A nanobody against a Psychrosphaera response regulator

A phenylalanine on a helix, flanked by glutamates, marked the binding site on this response regulator from Psychrosphaera. Binding was assessed from modelled complexes, so all structures and outcomes were computed rather than measured.

Target sequence: MKKIKILLVDDEEFNFEMLALSLGERFELCYVSSGQKALQKTIVNKPDILLLDVCMPGIDGYDTCRLLKNTPETSQIPVIMLSGLEAETDKKEGFAAGCDDYVTKPFDMTELIEKIERYTVKKK

Starting nanobody: DVQLVESGGGVVQPGGSLRLSCVASGYTGRILIMGWYRQAPGKEREKVAHIYYYGSTNYADSAKGRFTISRDESKNTVYLQMNSLRPEDTAAYYCRAGLSGSGYSYWGQGTLVTVSS

The two are predicted to dock like this:
């Protein structure tokens, strides 16, 4: 069976390395280090879901999500935001930018896996 | 209750050596990545070195050839051997660890290294 393809958008290499070590047997992981590169990588790579860090230099996760959701080629791809920002106003901003879900750190990998599968595996 | 405790910082002259230690405790599961970061006054925190649970290492360009990261047999302690120290190595040095099953990394309090003539 073909693995679910995930694109991680996160400026910190450590976070990618952790996800690759934790999820790489179960999912196909692709990575970009900035919001500026996210749109083109998404178009070329055609992932089943994006994991998008909120706090990035340059274009942040909210602006990146707005760009993806306002671009016809990528607008249908689910986006889960990952953030250490727990305030309701921060979550509201994520959903206003068009994200499909918002996960605050710290999180359990089982919880993240369940969310990924919810948005990608079952089309009924 | 995860704690990372650094030690071994201090004042040393240029060309000298220091060995930093970081002891992890209070965790469950496996430590997948341990590493050292540093932050000089007025600068952003930067990677110095990572060591992975399978034994491989990764170094920043500024550390290659002078610094060595290693891990003890228990896998809960990581070391940074720093040789040929220069004044630009002056910084607070922080231990970092990533644990299996967690989407979060942990940081130590830091240990200060000062290299001055």
């Amino acid at each position: 069976m073909k693995k679910i393809k995930i694109l991680l958008v996160d400026d910190e290499e450590f976070n990618f390395e952790m996800l690759a070590l934790s999820l790489g047997e179960r999912f196909e992981l692709c990575y970009v280090s900035s919001g500026q590169k996210a749109l083109q990588k998404t178009i070329v790579n055609k992932p089943d879901i994006l994991l998008l860090d909120v706090c990035m230099p340059g274009i942040d996760g909210y602006d990146t999500c707005r760009l993806l959701k306002n671009t016809p080629e990528t607008s249908q791809i689910p986006v889960i935001m990952l953030s250490g920002l727990e305030a309701e106003t921060d979550k509201k901003e994520g959903f206003a930018a068009g994200c499909d879900d918002y996960v605050t750190k710290p999180f359990d990998m089982t919880e993240l896996i369940e969310k990924i599968e919810r948005y990608t595996v079952k089309k009924k | 209750d995860v704690q990372l405790v650094e030690s071994g910082g201090g004042v040393v002259q240029p060309g000298g050596s220091l060995r930093l230690s970081c002891v992890a405790s209070g965790y469950t599961g496996r430590i997948l990545i341990m590493g050292w970061y540093r932050q000089a006054p007025g600068k952003e925190r930067e990677k110095v070195a990572h060591i992975y649970y399978y034994g491989s290492t990764n170094y920043a360009d500024s550390a290659k050839g002078r610094f060595t990261i290693s891990r003890d047999e228990s896998k809960n302690t990581v070391y940074l051997q720093m040789n040929s120290l220069r004044p630009e190595d002056t910084a607070a040095y922080y231990c970092r660890a990533g644990l299996s099953g967690s989407g979060y990394s942990y940081w130590g309090q830091g240990t200060l290294v000062t290299v001055s003539s």

Both chains were numbered sequentially, without an antibody numbering scheme. The phenylalanine, target F14, lay among the helical residues E13, E17, M18 and L21, and the site extended to a loop at K105–D108 and adjoining M109. Every swap was made in the binder's working design, initially the starting nanobody.

In trial 1, the L32→E + I33→V variant was predicted to engage the target far less strongly than the working design. No reliable binding mode emerged. Both CDR1 residues had rested against target M18 and L21, with I33 also reaching F14 and E17. Adding charge and shortening a side chain plausibly spoiled this largely nonpolar fit.

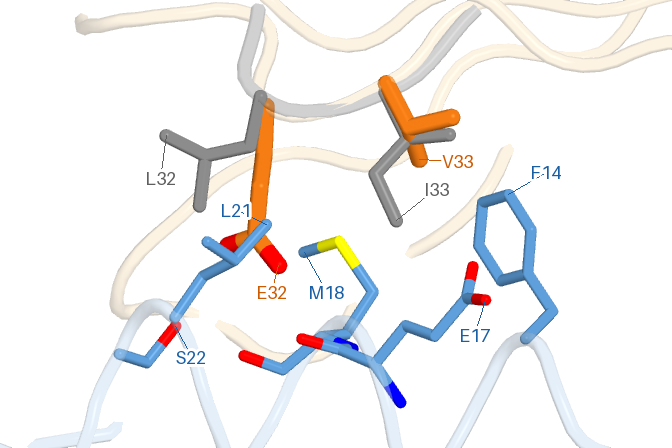
L32→E + I33→V overlaid on the earlier pose near target F14, M18 and L21, with old side chains gray, new ones orange and target residues blue. The close-ups each come from a single predicted structure, whose polar contacts are dashed; the text follows the consensus of the predictions, so the two can differ.

With R96→I + Y104→I in trial 2, predicted affinity fell sharply, and the binder could not be placed reliably. In CDR3, R96 had formed a salt bridge with target E12 and leaned on F14, while Y104 had covered P106. Isoleucine could supply neither the charge nor the ring.

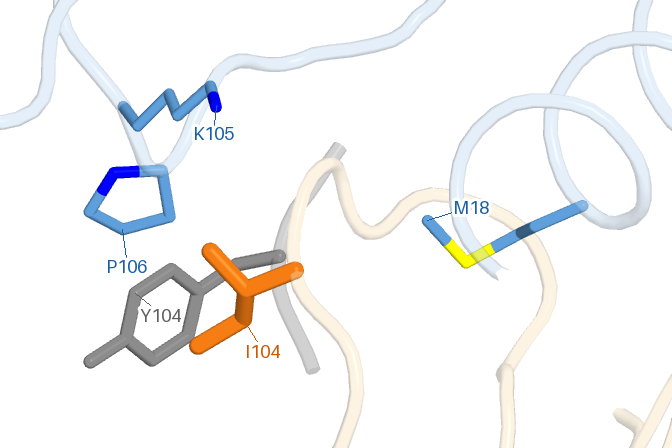
Y104→I beside target M18, K105 and P106.

Given I33→T + S102→P in trial 3, binding was expected to be much poorer. The pose became uncertain. Threonine brought a hydroxyl to I33's place against target F14 and M18. S102 had only grazed M18, F107 and M109, but proline might have distorted CDR3.

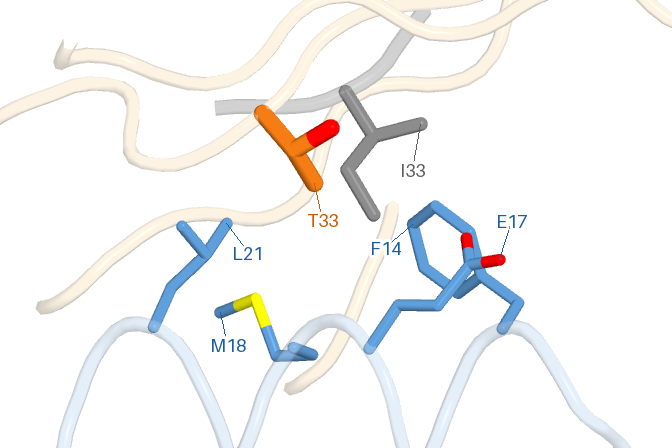
I33→T among target F14, E17, M18 and L21.

The variant in trial 4, L32→Q + G98→L, associated far less readily in the model and found no dependable pose. Glutamine made the contact with target M18 and L21 more polar, while leucine may have crowded the space where G98 had skirted F14 and M18.

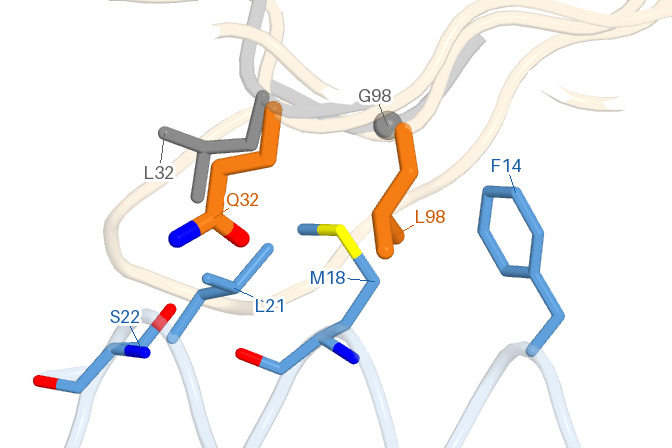
L32→Q + G98→L overlaid on the earlier pose near target F14, M18 and L21.

In trial 5, Y52→W + G101→S was predicted to grip the target much more weakly. No credible complex was obtained. Tryptophan lacked the hydroxyl of CDR2's Y52, which had hydrogen-bonded to target E17. Serine may have disfavored the conformation that let G101 bond to M109, backbone to backbone.

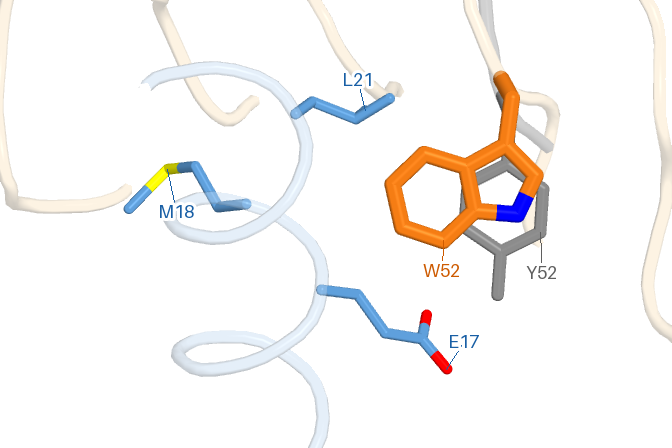
Y52→W near target E17, M18 and L21.

Under R96→I + G101→S in trial 6, computed affinity dropped steeply, without a trustworthy pose. The pair removed the charge facing target E12 and altered the glycine bonded to M109. Neither swap had been tested alone, so their shares remained unknown.

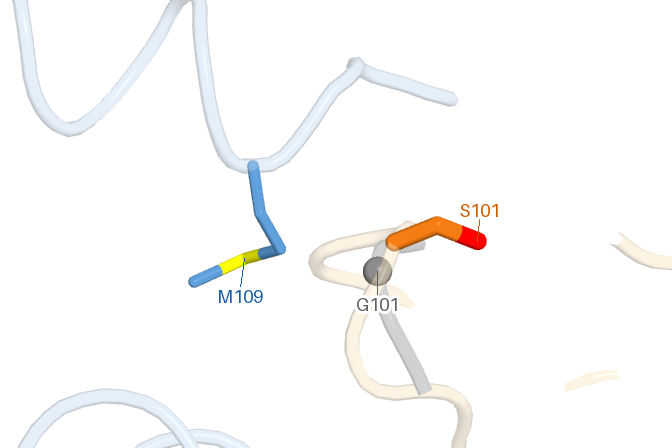
G101→S beside target M109.

With S102→K + G103→Y in trial 7, binding was expected to be better. Y103 kept the glycine's backbone hydrogen bond to target F107, lodged its ring among N15, L19, L82, K105, F107 and M109, and hydrogen-bonded to D10. K102 made only glancing contacts, now including D108. Filling a largely hydrophobic pocket was the likelier explanation, although the swaps were not separated. Both entered the working design.

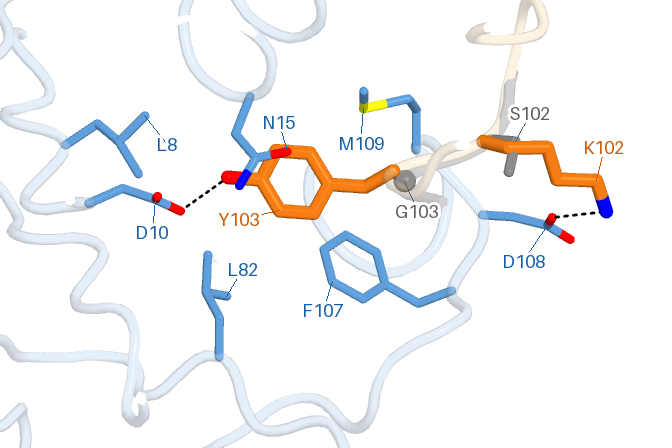
S102→K + G103→Y with target D10, N15, L82, F107, D108 and M109.

The L32→I + S105→L variant of trial 8 was predicted to associate far less readily than the updated design. Its placement was unresolved. Isoleucine shifted the branch point of the side chain facing target M18 and L21, and leucine may have been too large for S105's spot against F14.

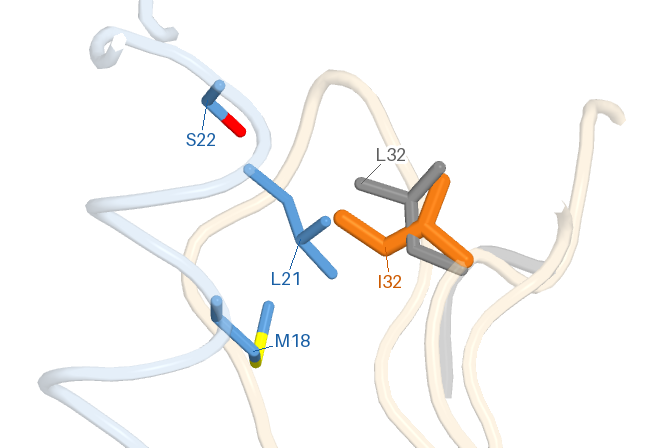
L32→I near target M18, L21 and S22.

In trial 9, I33→L + G98→A engaged the target more strongly in the model. Alanine turned glycine's marginal contact with target F14 and M18 into close packing, suggesting room for a methyl group. L33 retained F14, E17 and L21, though both it and L32 lost M18. Binder Y52 and Y53 gained contact with L21, and N58 hydrogen-bonded to E13. Both swaps were carried forward.

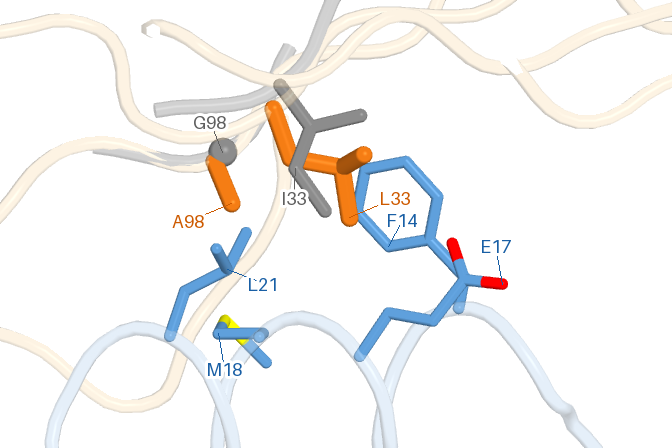
I33→L + G98→A against target F14, E17, M18 and L21.

With L33→F + N58→Y in trial 10, predicted affinity plunged, and no convincing pose remained. L33 had fitted against target F14, E17 and L21, while N58 had hydrogen-bonded to E13 and E17. The larger rings may have overfilled these positions.

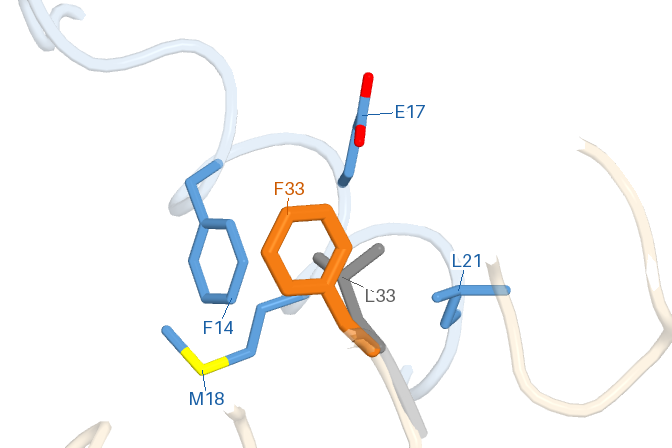
L33→F overlaid on the earlier pose near target F14, E17, M18 and L21.

Given Y53→L + R96→N in trial 11, binding was expected to be far poorer. The model could not settle the complex. Leucine replaced a ring lying against target L21, and neutral asparagine could not reproduce the salt bridge to E12. Every variant lacking R96 had fared similarly, though always with another swap.

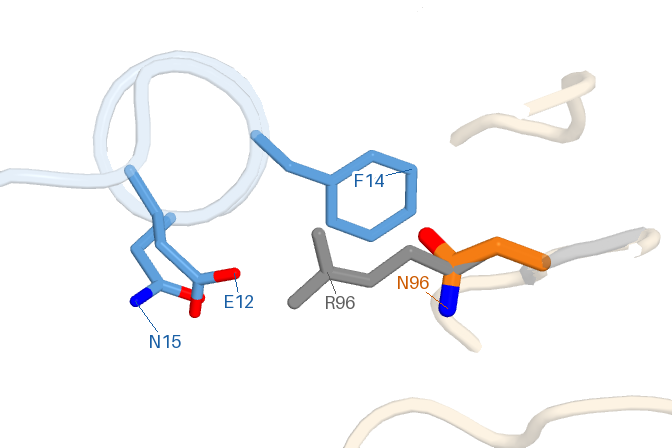
R96→N overlaid on the earlier pose near target E12, F14 and N15.

The G101→L + Y103→P variant of trial 12 was predicted to associate much less readily and lacked a reliable pose. Proline removed both the pocket-filling ring and the backbone NH available to target F107. Leucine probably restricted the backbone that had bonded to M109.

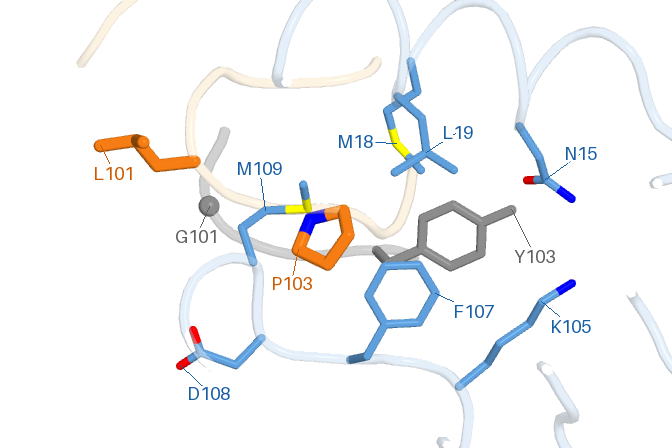
G101→L + Y103→P near target N15, L19, K105, F107 and M109.

In trial 13, K102→G + S105→D was predicted to hold the target less strongly than the working design. By this stage K102 had formed a salt bridge with target D108, which glycine gave up. D105 still met F14 but brought negative charge to an acidic site. Binder Y103 also traded packing against N15, L82 and M109 for hydrogen bonds to N15 and K105.

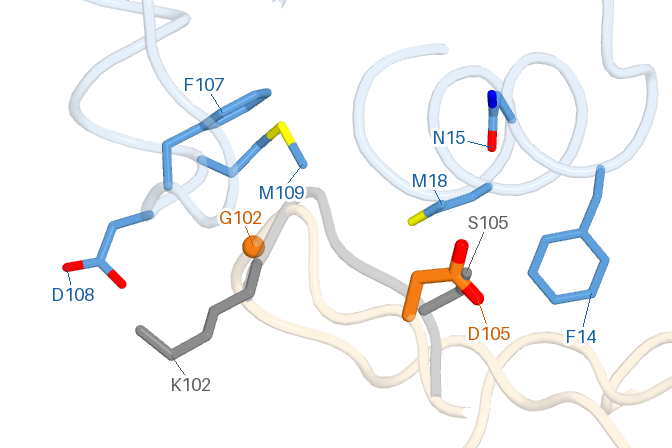
K102→G + S105→D with target F14, N15, M18 and D108.

With L33→I + Y104→P in trial 14, computed affinity was roughly preserved. Isoleucine kept target F14, E17 and L21, and proline still met P106, suggesting that neither leucine nor tyrosine was essential. Binder S105 gained M18, while K47 lost its salt bridge to E13, H50 its hydrogen bond to E17, and Y52 its contact with L21. The swaps were not retained.

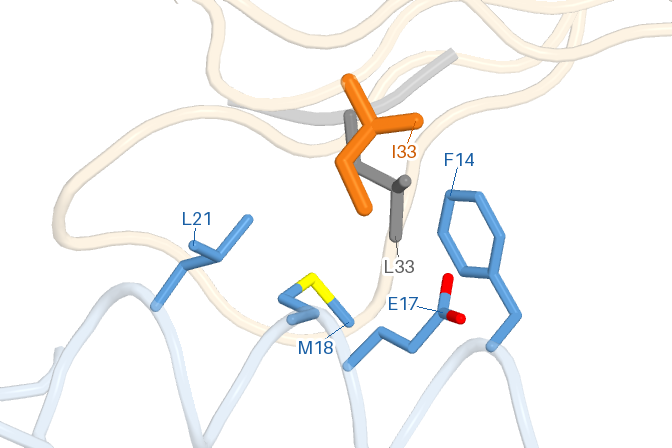
L33→I among target F14, E17, M18 and L21.

Given L32→R + A97→L in trial 15, binding was expected to be poorer. Arginine only brushed target L21, where leucine had fitted closely, probably costing hydrophobic contact. Binder position 97 remained peripheral to F14 with either side chain.

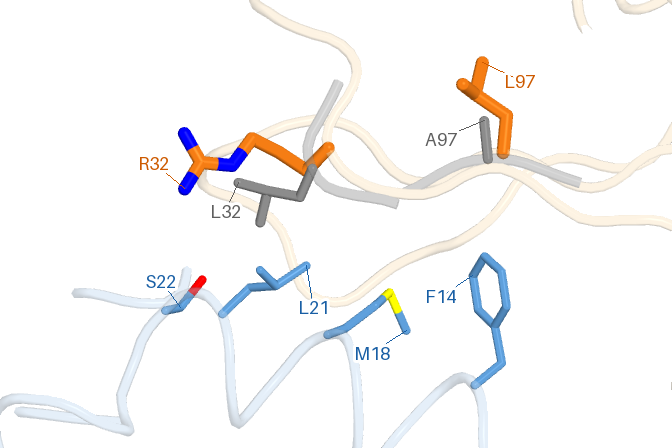
L32→R + A97→L near target F14, M18 and L21.

The R30→S + Y52→K variant of trial 16 associated more readily in the model. Binder position 30 had no persistent target contact before or after. K52 lay against target E17 and L21 but lost tyrosine's hydrogen bond to E17. Its charge may have suited the acidic surroundings, yet the contacts did not explain the gain. Both swaps joined the working design.

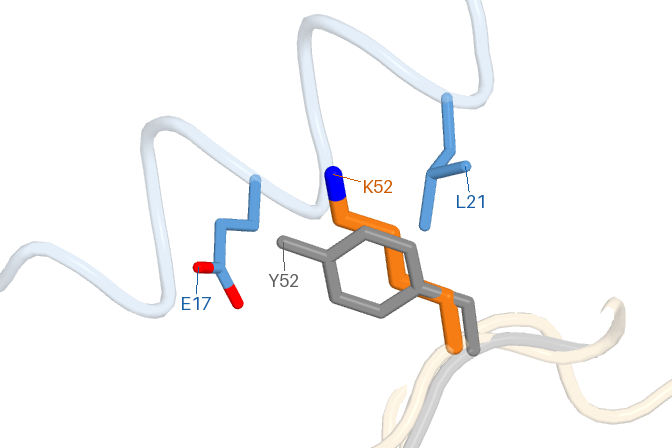
Y52→K beside target E17 and L21.

In trial 17, K52→Y + K102→R was predicted to engage the target about as strongly as the working design. Tyrosine restored the hydrogen bond to target E17, while arginine kept the D108 salt bridge and added contact with P106. Both positions appeared to accept alternatives, leaving lysine's part in the preceding gain uncertain. Neither swap was kept.

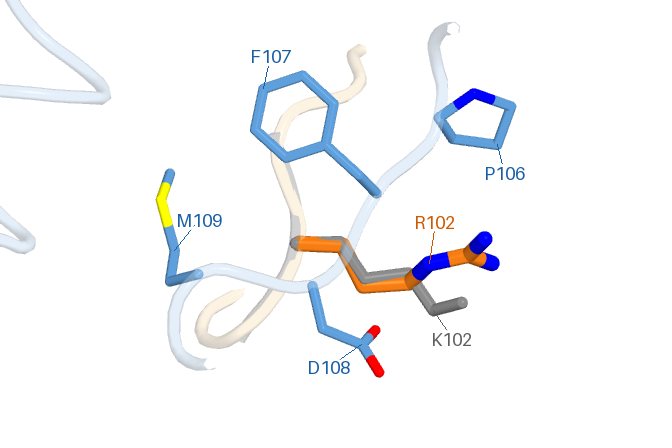
K102→R with target P106, F107, D108 and M109.

The best design overall came from trial 16 and carried R30→S + I33→L + Y52→K + G98→A + S102→K + G103→Y. It had a confidently modelled interface and was predicted to bind far better than the starting nanobody.

Final nanobody: DVQLVESGGGVVQPGGSLRLSCVASGYTGSILLMGWYRQAPGKEREKVAHIKYYGSTNYADSAKGRFTISRDESKNTVYLQMNSLRPEDTAAYYCRAALSGKYYSYWGQGTLVTVSS

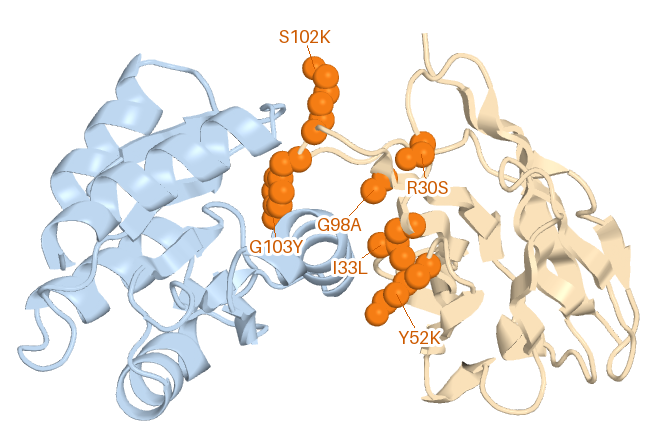
The final complex, with the target pale blue, the binder pale orange and side chains differing from the start as orange spheres.

The predictions favored nonpolar cover for target F14, M18 and L21: leucine at binder position 32, leucine or isoleucine at 33, and small residues at 98 and 105, here alanine and serine. Along the target loop, they favored tyrosine at binder position 103 in the pocket by L19, L82 and F107, with backbone hydrogen bonds from Y103 to F107 and from G101 to M109. Target acids were met by positive or hydrogen-bonding side chains: R96 at E12, K47 at E13, lysine or arginine at 102 facing D108, and H50 and N58 at E17. Binder position 52 accepted lysine or tyrosine.

Because swaps came in pairs, the cautions were provisional. The predictions argued against polar replacements at binder positions 32 and 33, added bulk at 33, 58, 98 or 105, negative charge near F14, proline at 102 or 103, and loss of R96 or G101.